Mutational analysis of a nanobody designed against a HupH domain protein

The target was the HupH hydrogenase expression protein C-terminal domain-containing protein from Pseudomonadota.

Target sequence: MTEDGLTLKDFMPKSATGNVPLLLHEIRHALRKLAETGERTVIDLGGIPMFGTEIEEFDRMLGRGEVSATIEAGGPTEIWETEFPGVWRVIHRTAEGLTLARQIEIATVPDILAAQPSDIAAGLARLSTRLAYEYDQEDAK

Starting nanobody, numbered sequentially along the chain: QVQLQESGGGLVQAGGSLRLSCAASGSTGRITVSGWYRQAPGKQREFVAISDDDIAKYAGSVKGRFTISRDNAKNTVYLQMNSLEPEDTAVYYCNVFIASTIYWGQGTQVTVSA

Backbone model:
Amino acid sequence: MTEDGLTLKDFMPKSATGNVPLLLHEIRHALRKLAETGERTVIDLGGIPMFGTEIEEFDRMLGRGEVSATIEAGGPTEIWETEFPGVWRVIHRTAEGLTLARQIEIATVPDILAAQPSDIAAGLARLSTRLAYEYDQEDAK
Amino acid sequence: QVQLQESGGGLVQAGGSLRLSCAASGSTGRITVSGWYRQAPGKQREFVAISDDDIAKYAGSVKGRFTISRDNAKNTVYLQMNSLEPEDTAVYYCNVFIASTIYWGQGTQVTVSA
């Protein structure tokens, strides 16, 4: 097992499959669509091979912006803004830390972060109940 | 279930022209991004061209000679290659983003004789 002083990285371009440039162009296409029509897009990275240094290249090209979030629901979902507003990284994991999905979401805000109408309704009911219990007062009729 | 059919390769003399085609079938979606890459014997695969709805970019060695284009009605990507040189000899591969993922063709041989 001898190192020749050169690695595969030295002889292969950073985008050896060509998938990273194609993905970045698709993200740009989706970001334009979001800007022009408001249409959101989700790209599931699990079906798109990236080898060797390509994963690091992709991560570096997208960078990391100012916003991140974690949702704890049976396992963490990690969300962060890239350097490009409207372009988000979303990683779903099991409670044991196994990656279930890696996604790029092109949206004003990732859909999973939005309170859904049914959750809002449940929240209203819970708050109404709490107010009644904590501050239920004798009413003047 | 998306299948890519590449065609248009072959043998041509230096200074000649070829048009490569890459047709996608088995999808109701359209191609949004497409690219061409090539690999000469003993070399690594190299970028040739990429386009989306707005822009096209080319490798410096082919700029001005090659043109990428797309026919959305046929889900087909083209590479028009003019003023071919022996150094353009390679297997040419298309890739496309369609149906929410990336597909690659199996390649077509282009041979440019002096």
């Amino acid at each position: 097992m001898t190192e020749d002083g050169l690695t595969l990285k030295d002889f292969m371009p950073k985008s050896a499959t060509g998938n990273v440039p194609l993905l970045l162009h698709e993200i740009r296409h989706a970001l334009r669509k979001l800007a022009e029509t408001g249409e959101r897009t989700v790209i599931d990275l699990g079906g798109i091979p990236m080898f060797g240094t390509e994963i690091e290249e992709f991560d570096r090209m997208l960078g990391r912006g100012e916003v991140s979030a974690t949702i704890e629901a049976g396992g963490p979902t990690e969300i962060w803004e890239t350097e490009f507003p409207g372009v988000w990284r979303v990683i779903h994991r099991t409670a044991e830390g196994l990656t279930l999905a890696r996604q790029i979401e092109i949206a004003t805000v990732p859909d999973i972060l939005a309170a859904q109408p049914s959750d809002i309704a449940a929240g209203l009911a819970r708050l109404s109940t709490r107010l009644a219990y904590e501050y239920d007062q004798e009413d003047a009729k | 279930q998306v299948q890519l059919q590449e065609s248009g390769g072959g043998l041509v003399q230096a200074g000649g022209s070829l048009r490569l085609s890459c047709a996608a079938s088995g999808s109701t979606g359209r191609i949004t991004v497409s690219g061409w890459y090539r690999q000469a014997p003993g070399k690594q695969r190299e970028f040739v061209a990429i386009s989306d709805d707005d822009i096209a970019k080319y490798a410096g060695s082919v700029k001005g000679r090659f043109t990428i284009s797309r026919d959305n009605a046929k889900n087909t990507v083209y590479l028009q290659m003019n003023s071919l040189e022996p150094e353009d000899t390679a297997v040419y591969y298309c890739n496309v983003f369609i149906a929410s993922t990336i597909y690659w063709g199996q390649g077509t041989q282009v041979t440019v004789s002096a």

All structures and effects on binding were computed predictions, not measurements.

Trial 1 concerned F97L/I102S, which was predicted to hurt binding severely. In the starting design, which served as the baseline, these CDR3 residues both touched the target: F97 lay against target E26, and I102 against target N19, L22 and I48. The variant could not be placed reliably, so its contacts were unknown. Leucine lacks the broad aromatic face of phenylalanine and serine is small and polar, making lost nonpolar packing a likely cause.

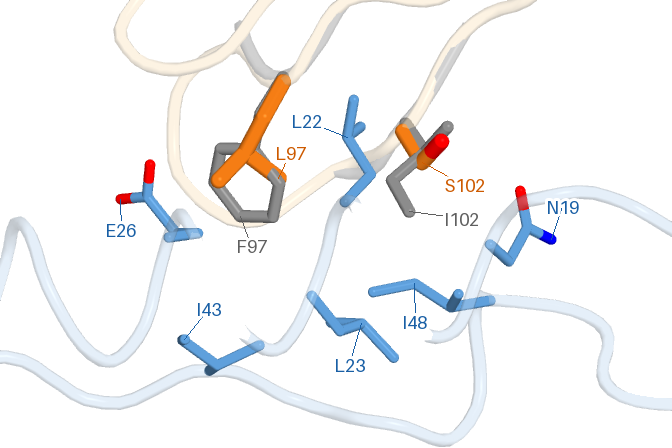
F97L/I102S laid onto the baseline pose near target N19, L22, E26 and I48, with old side chains gray, new ones orange and target residues blue. Dashes in these pictures mark polar contacts in a single prediction; the text goes by what most predictions agree on, which may be fewer bonds.

Bearing D52Y/F97L in trial 2, the nanobody was predicted to bind far less strongly. In CDR2, D52 had formed a hydrogen bond to target H25 and a salt bridge with target R28. No dependable complex emerged. Tyrosine cannot supply that charge pairing, but its effect could not be separated from the loss of the F97 ring.

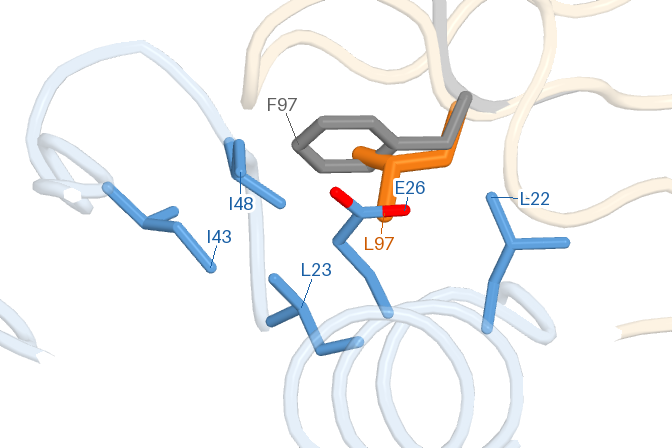
F97L laid onto the baseline pose near target L22, L23, E26, I43 and I48.

Once I50T/D54V/F97L was made in trial 3, the modelled interaction was badly undermined. In CDR2, I50 had rested against target P21, L22 and H25, while D54 paired with target R28 and R32. The variant's position was uncertain. Less nonpolar surface and a missing charge may both have mattered, although the recurring F97L was also a suspect.

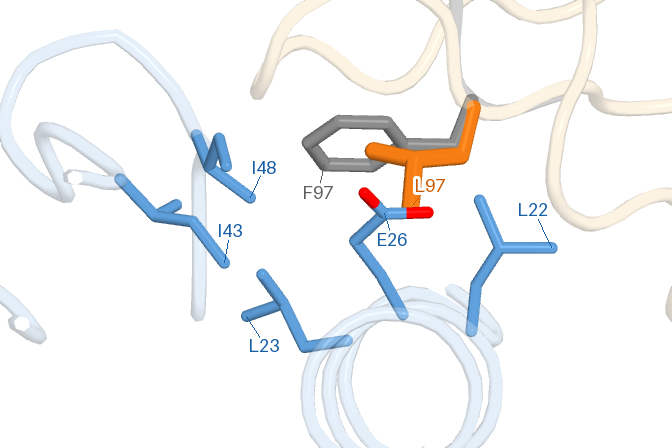
F97L overlaid on the baseline pose, with target E26, I43 and I48 nearby.

The prediction for R30L/F97Q in trial 4 was much weaker binding. R30 in CDR1 had only grazed target H29, whereas F97 had packed against target E26. Although no reliable new contacts were available, the marginal role of R30 suggested that exchanging the aromatic ring for a polar amide was the costlier change.

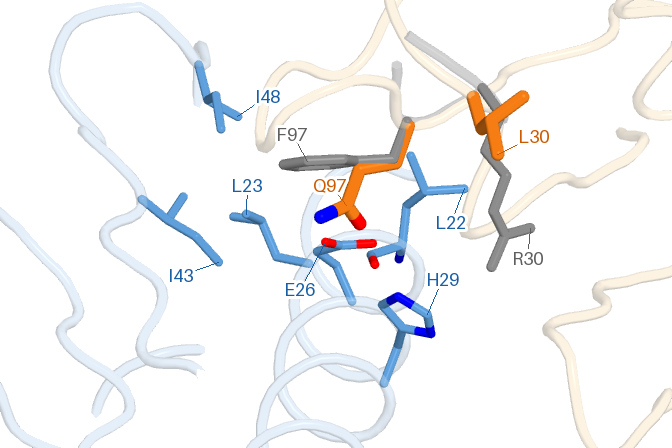
R30L/F97Q laid onto the baseline pose near target E26, H29, I43 and I48.

Trial 5 examined I55Q/N95M/I102Q, which was predicted to impair binding greatly. I55 in CDR2 had contacted target H25 and R28, while N95 and I102 in CDR3 both met target L22. Modelling gave no trustworthy arrangement. Two glutamines in place of isoleucines probably reduced hydrophobic packing, and the longer methionine may have crowded target L22.

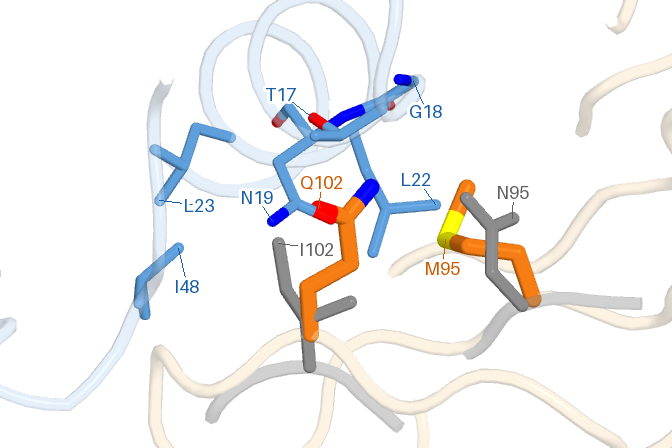
N95M/I102Q laid onto the baseline pose near target N19, L22, L23 and I48.

With T32S/I55F in trial 6, the nanobody was predicted to bind more strongly. S32 in CDR1 kept the hydrogen bond to target E26 but lost threonine's contact with target H29, which binder V33 now touched. F55 met target H25 and R28, as isoleucine had. Binder D52 gained a salt bridge with target R32 and binder F97 reached target I48, while some CDR2 contacts with target P21, H25 and R28 disappeared. An aromatic ring may suit the flat histidine and arginine side chains, but neither mutation was tested alone. This variant became the baseline.

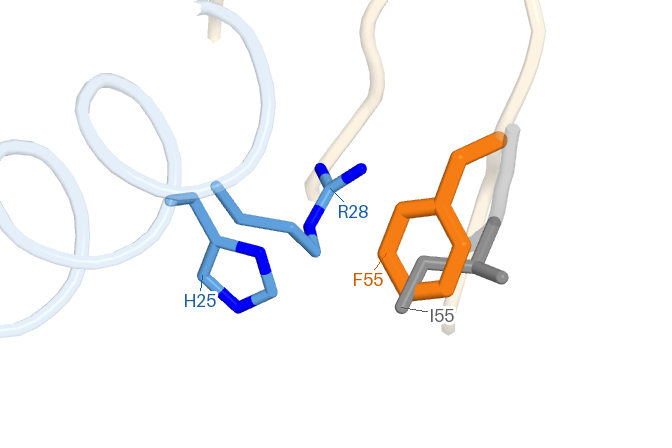
I55F beside target H25 and R28.

After S32N/D54E/F97K was introduced in trial 7, the computed interaction was greatly weakened. S32 had bonded to target E26, D54 had paired with target R32, and F97 had lain against target E26, I43 and I48. The variant had no credible placement. Lysine might in principle pair with target E26, but the neighbouring isoleucines probably made this a poor site for a charge.

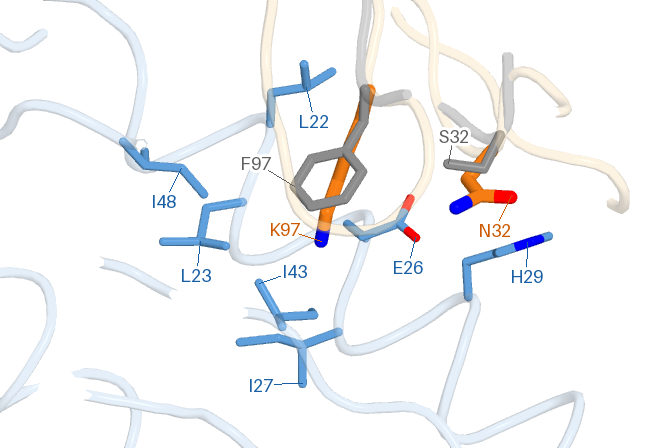
S32N/F97K laid onto the baseline pose near target E26, H29, I43 and I48.

In trial 8, S34A/I50H/T101K was expected to strengthen binding. Position 34 in CDR1 only brushed target L22 before and after. H50 retained isoleucine's contact with target H25 but not with L22. In CDR3, K101 gave up threonine's hydrogen bond to the target G47 backbone and merely skimmed target G47 and I48, while binder S100 gained a contact with target D44. These contacts did not readily explain the improvement. All three mutations were carried into the baseline.

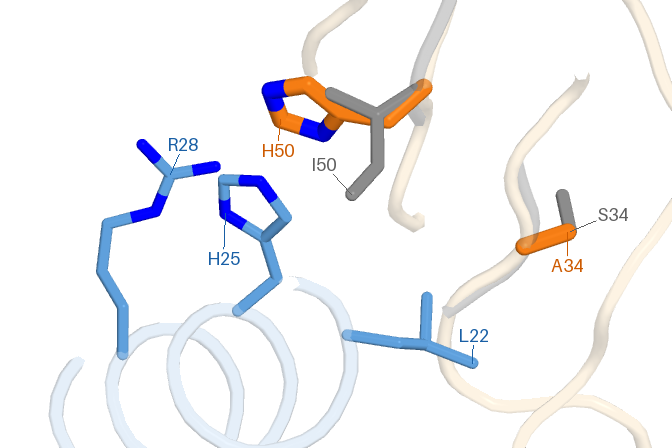
S34A/I50H near target L22, H25 and R28, with the previous binder laid onto the new pose.

Trial 9 involved D52S/D53S, which was predicted to harm binding substantially. Both CDR2 aspartates had touched target H29, and D52 also formed a salt bridge with target R32. The new complex was too uncertain to interpret. Serine is polar but neutral, so the result suggested that this loop needed negative charge opposite the arginine-bearing end of the target helix.

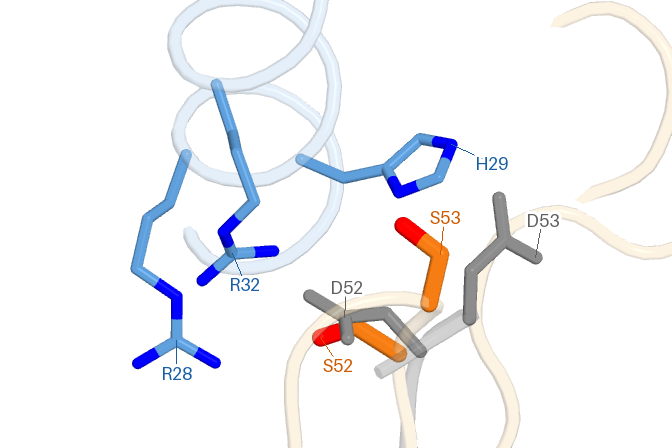
D52S/D53S laid onto the baseline pose near target R28, H29 and R32.

Carrying K57D/K101S in trial 10, the nanobody was predicted to bind more tightly. K57 in CDR2 had made no consistent contact, whereas D57 formed a salt bridge with target R28. S101, like the lysine before it, scarcely reached target G47. Binder H50 gained packing against target P21 and binder S51 gained a backbone hydrogen bond to target H25, while binder S100 lost its contact with target D44. Reversing a positive charge near an arginine was a plausible source of the gain, although it was not isolated. The pair joined the baseline.

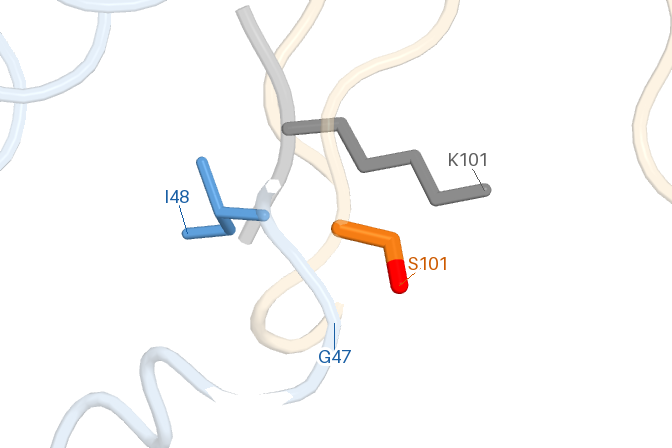
K101S beside target G47 and I48.

Once G29S/H50I/A56P was made in trial 11, the modelled interaction stayed about the same. Binder positions 29 and 56 made no lasting contact in either form. I50 touched target L22 and H25, where histidine had touched P21 and H25. Binder D52 gained a salt bridge with target R28 and binder S51 lost its backbone hydrogen bond, changes that may have offset each other. The baseline was retained.

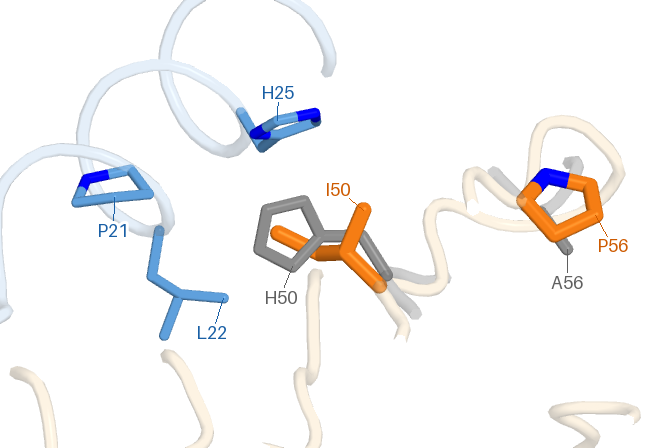
H50I/A56P near target P21, L22 and H25.

The expectation for S51Q/S101T in trial 12 was essentially unchanged binding. Q51 in CDR2 lost the backbone hydrogen bond to target H25, although binder H50 now bonded to that residue. T101 turned a glancing contact into a hydrogen bond to the target G47 backbone, and binder S32 gained a contact with target H29. The exchange brought no evident net benefit, and the baseline stood.

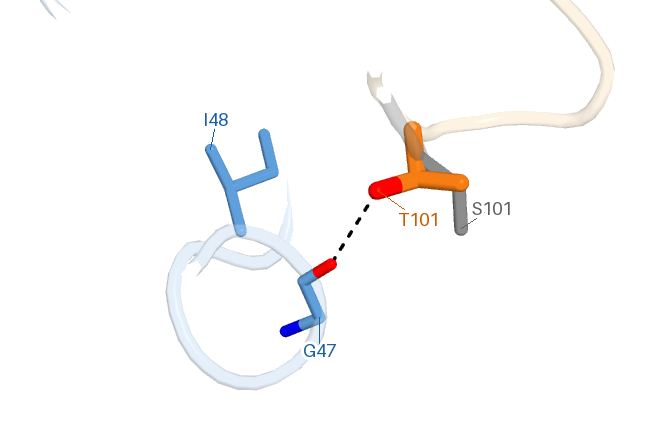
S101T beside target G47 and I48.

Trial 13 concerned S101A/I102T, which was predicted to weaken binding sharply. S101 had hardly touched target G47, but I102 had nestled among target N19, L22, L23 and I48. No reliable complex was obtained. Because position 101 had accepted quite different side chains, the smaller, more polar threonine at the largely hydrophobic site of I102 was the likelier cause.

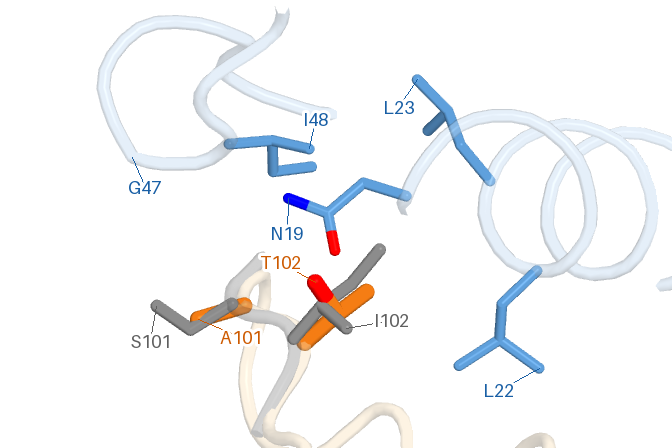
S101A/I102T laid onto the baseline pose near target N19, L22, L23, G47 and I48.

Bearing H50I/A56P/S101K in trial 14, the nanobody bound with roughly unchanged predicted strength. I50 kept the contact with target H25 but not P21, P56 made no stable contact, and K101 stayed at the fringe of target G47 and I48. Binder D52 and F55 gained polar contacts with target R28, and binder D57 bonded to target H25 as binder S51 let go. CDR2 appeared able to rearrange its contacts at little cost. The baseline was kept.

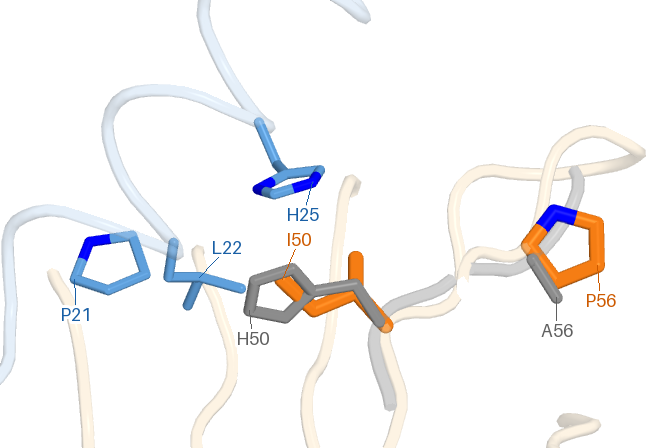
H50I/A56P with target P21, L22 and H25.

With D52Y/D57E/S100R in place in trial 15, the computed interaction was severely undermined. D52 had hydrogen-bonded to and packed against target H29 and paired with target R32, whereas Y52 bonded to and lay against target R28. E57 preserved the salt bridge with target R28, and R100 in CDR3, like serine, only grazed target I48. Binder D53 picked up contacts with target H29 and R32, but no salt bridge. The lost charge pair at position 52 was a reasonable explanation, though the other mutations may have contributed.

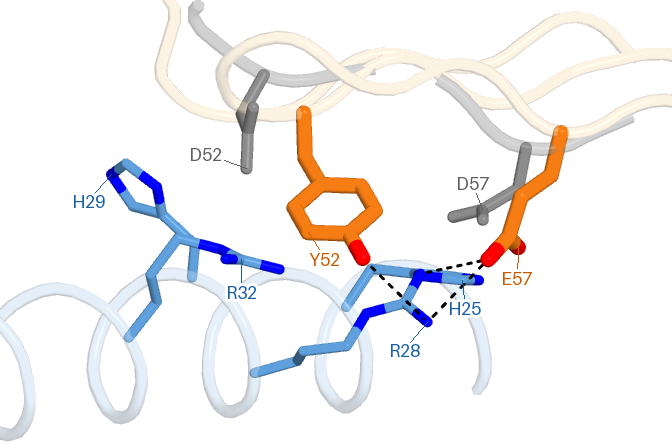
D52Y/D57E near target H25, R28, H29 and R32.

In trial 16, D52E/I102P was expected to reduce binding drastically. The contacts of D52 with target H29 and R32, and of I102 with the patch around target L22, could not be followed into the poorly defined complex. Glutamate keeps the charge but reaches further, while proline restricts the backbone and removes its amide hydrogen. Disruption of CDR3 could therefore have sufficed, leaving tolerance for glutamate unresolved.

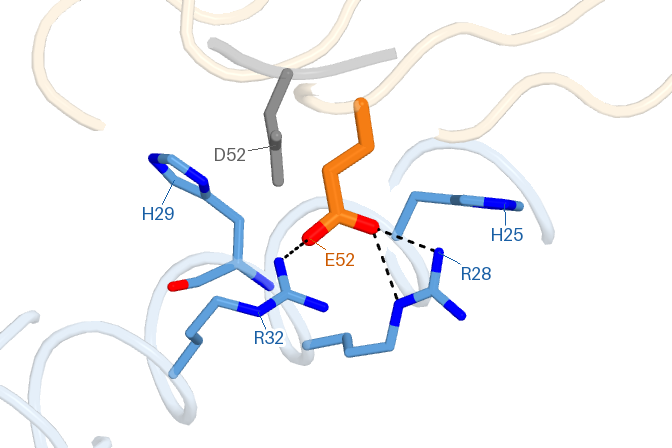
D52E near target H25, R28, H29 and R32.

Trial 17 examined D52N/F97L, which was predicted to hurt binding greatly, and the variant could not be positioned with confidence. Asparagine resembles aspartate in shape but lacks the charge that paired with target R32. Leucine remains hydrophobic but lacks the ring that spanned target E26, I43 and I48. At least one of these seemingly conservative mutations appeared to be poorly tolerated.

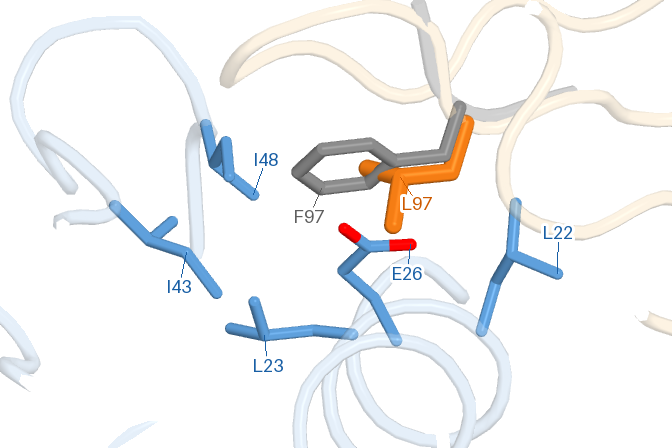
F97L superimposed on the baseline pose beside target L22, L23, E26, I43 and I48.

Carrying S32T/F55E/S101Q in trial 18, the nanobody was predicted to bind about as strongly as the baseline. T32 kept the hydrogen bond to target E26, and Q101 packed more fully against target G47. E55 retained phenylalanine's contact with target R32 and added salt bridges with target R28 and R32, the latter also pairing with binder D54. However, binder V33 and S51 lost contacts with target H25, and binder D52 lost its hydrogen bond to target H29. These losses may have cancelled the added charge pairs, and the mutations were not adopted.

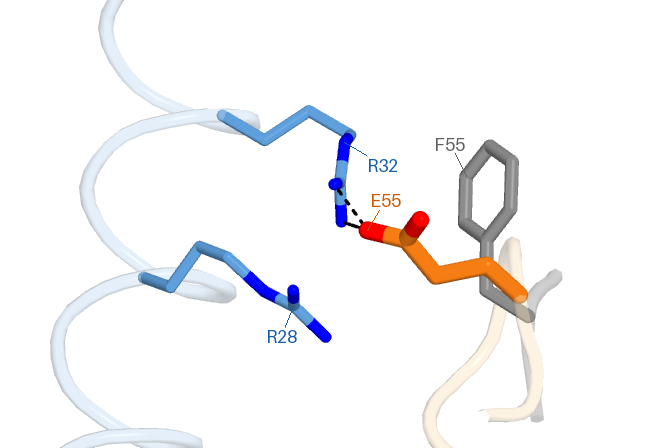
F55E beside target R28 and R32.

The best design overall was the baseline established in trial 10, which differed from the start by T32S/S34A/I50H/I55F/K57D/T101S. Its interface was modelled with confidence, and its predicted binding was far better than that of the starting nanobody.

Final sequence: QVQLQESGGGLVQAGGSLRLSCAASGSTGRISVAGWYRQAPGKQREFVAHSDDDFADYAGSVKGRFTISRDNAKNTVYLQMNSLEPEDTAVYYCNVFIASSIYWGQGTQVTVSA

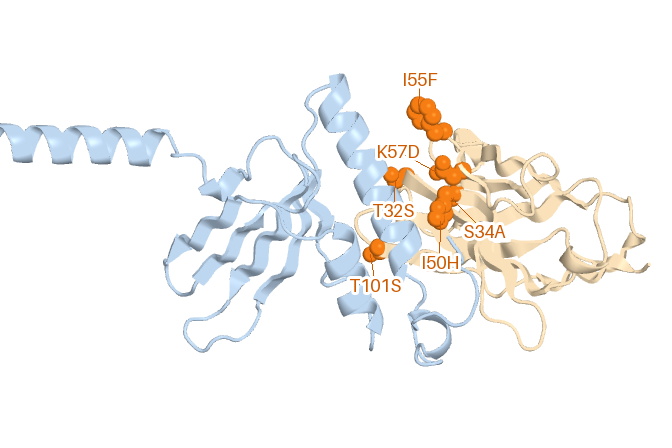
The whole final complex, with the target pale blue, the binder pale orange and side chains that differ from the start as orange spheres.

Taken together, the predictions favored a binder with hydrophobic anchors in CDR3 and an acidic CDR2. The apparent anchors were an aromatic F97 against target E26, I43 and I48, and an aliphatic I102 against target N19, L22, L23 and I48. In CDR2, the favored arrangement placed D52 opposite target H29 and R32, and D57 opposite target R28. A small hydroxyl side chain at binder position 32 bonded to target E26, while binder V33, N95 and W104 supplied further contacts whose importance was not established. There was latitude at binder positions 50 (histidine or isoleucine), 55 (phenylalanine or glutamate) and 101 (serine, threonine, lysine or glutamine), and extra salt bridges did not necessarily improve predicted binding. The changes to avoid were removing the ring at 97, placing a polar residue or proline at 102, and neutralizing D52. Every variant with such a change was predicted to bind far worse, although each also carried at least one other mutation.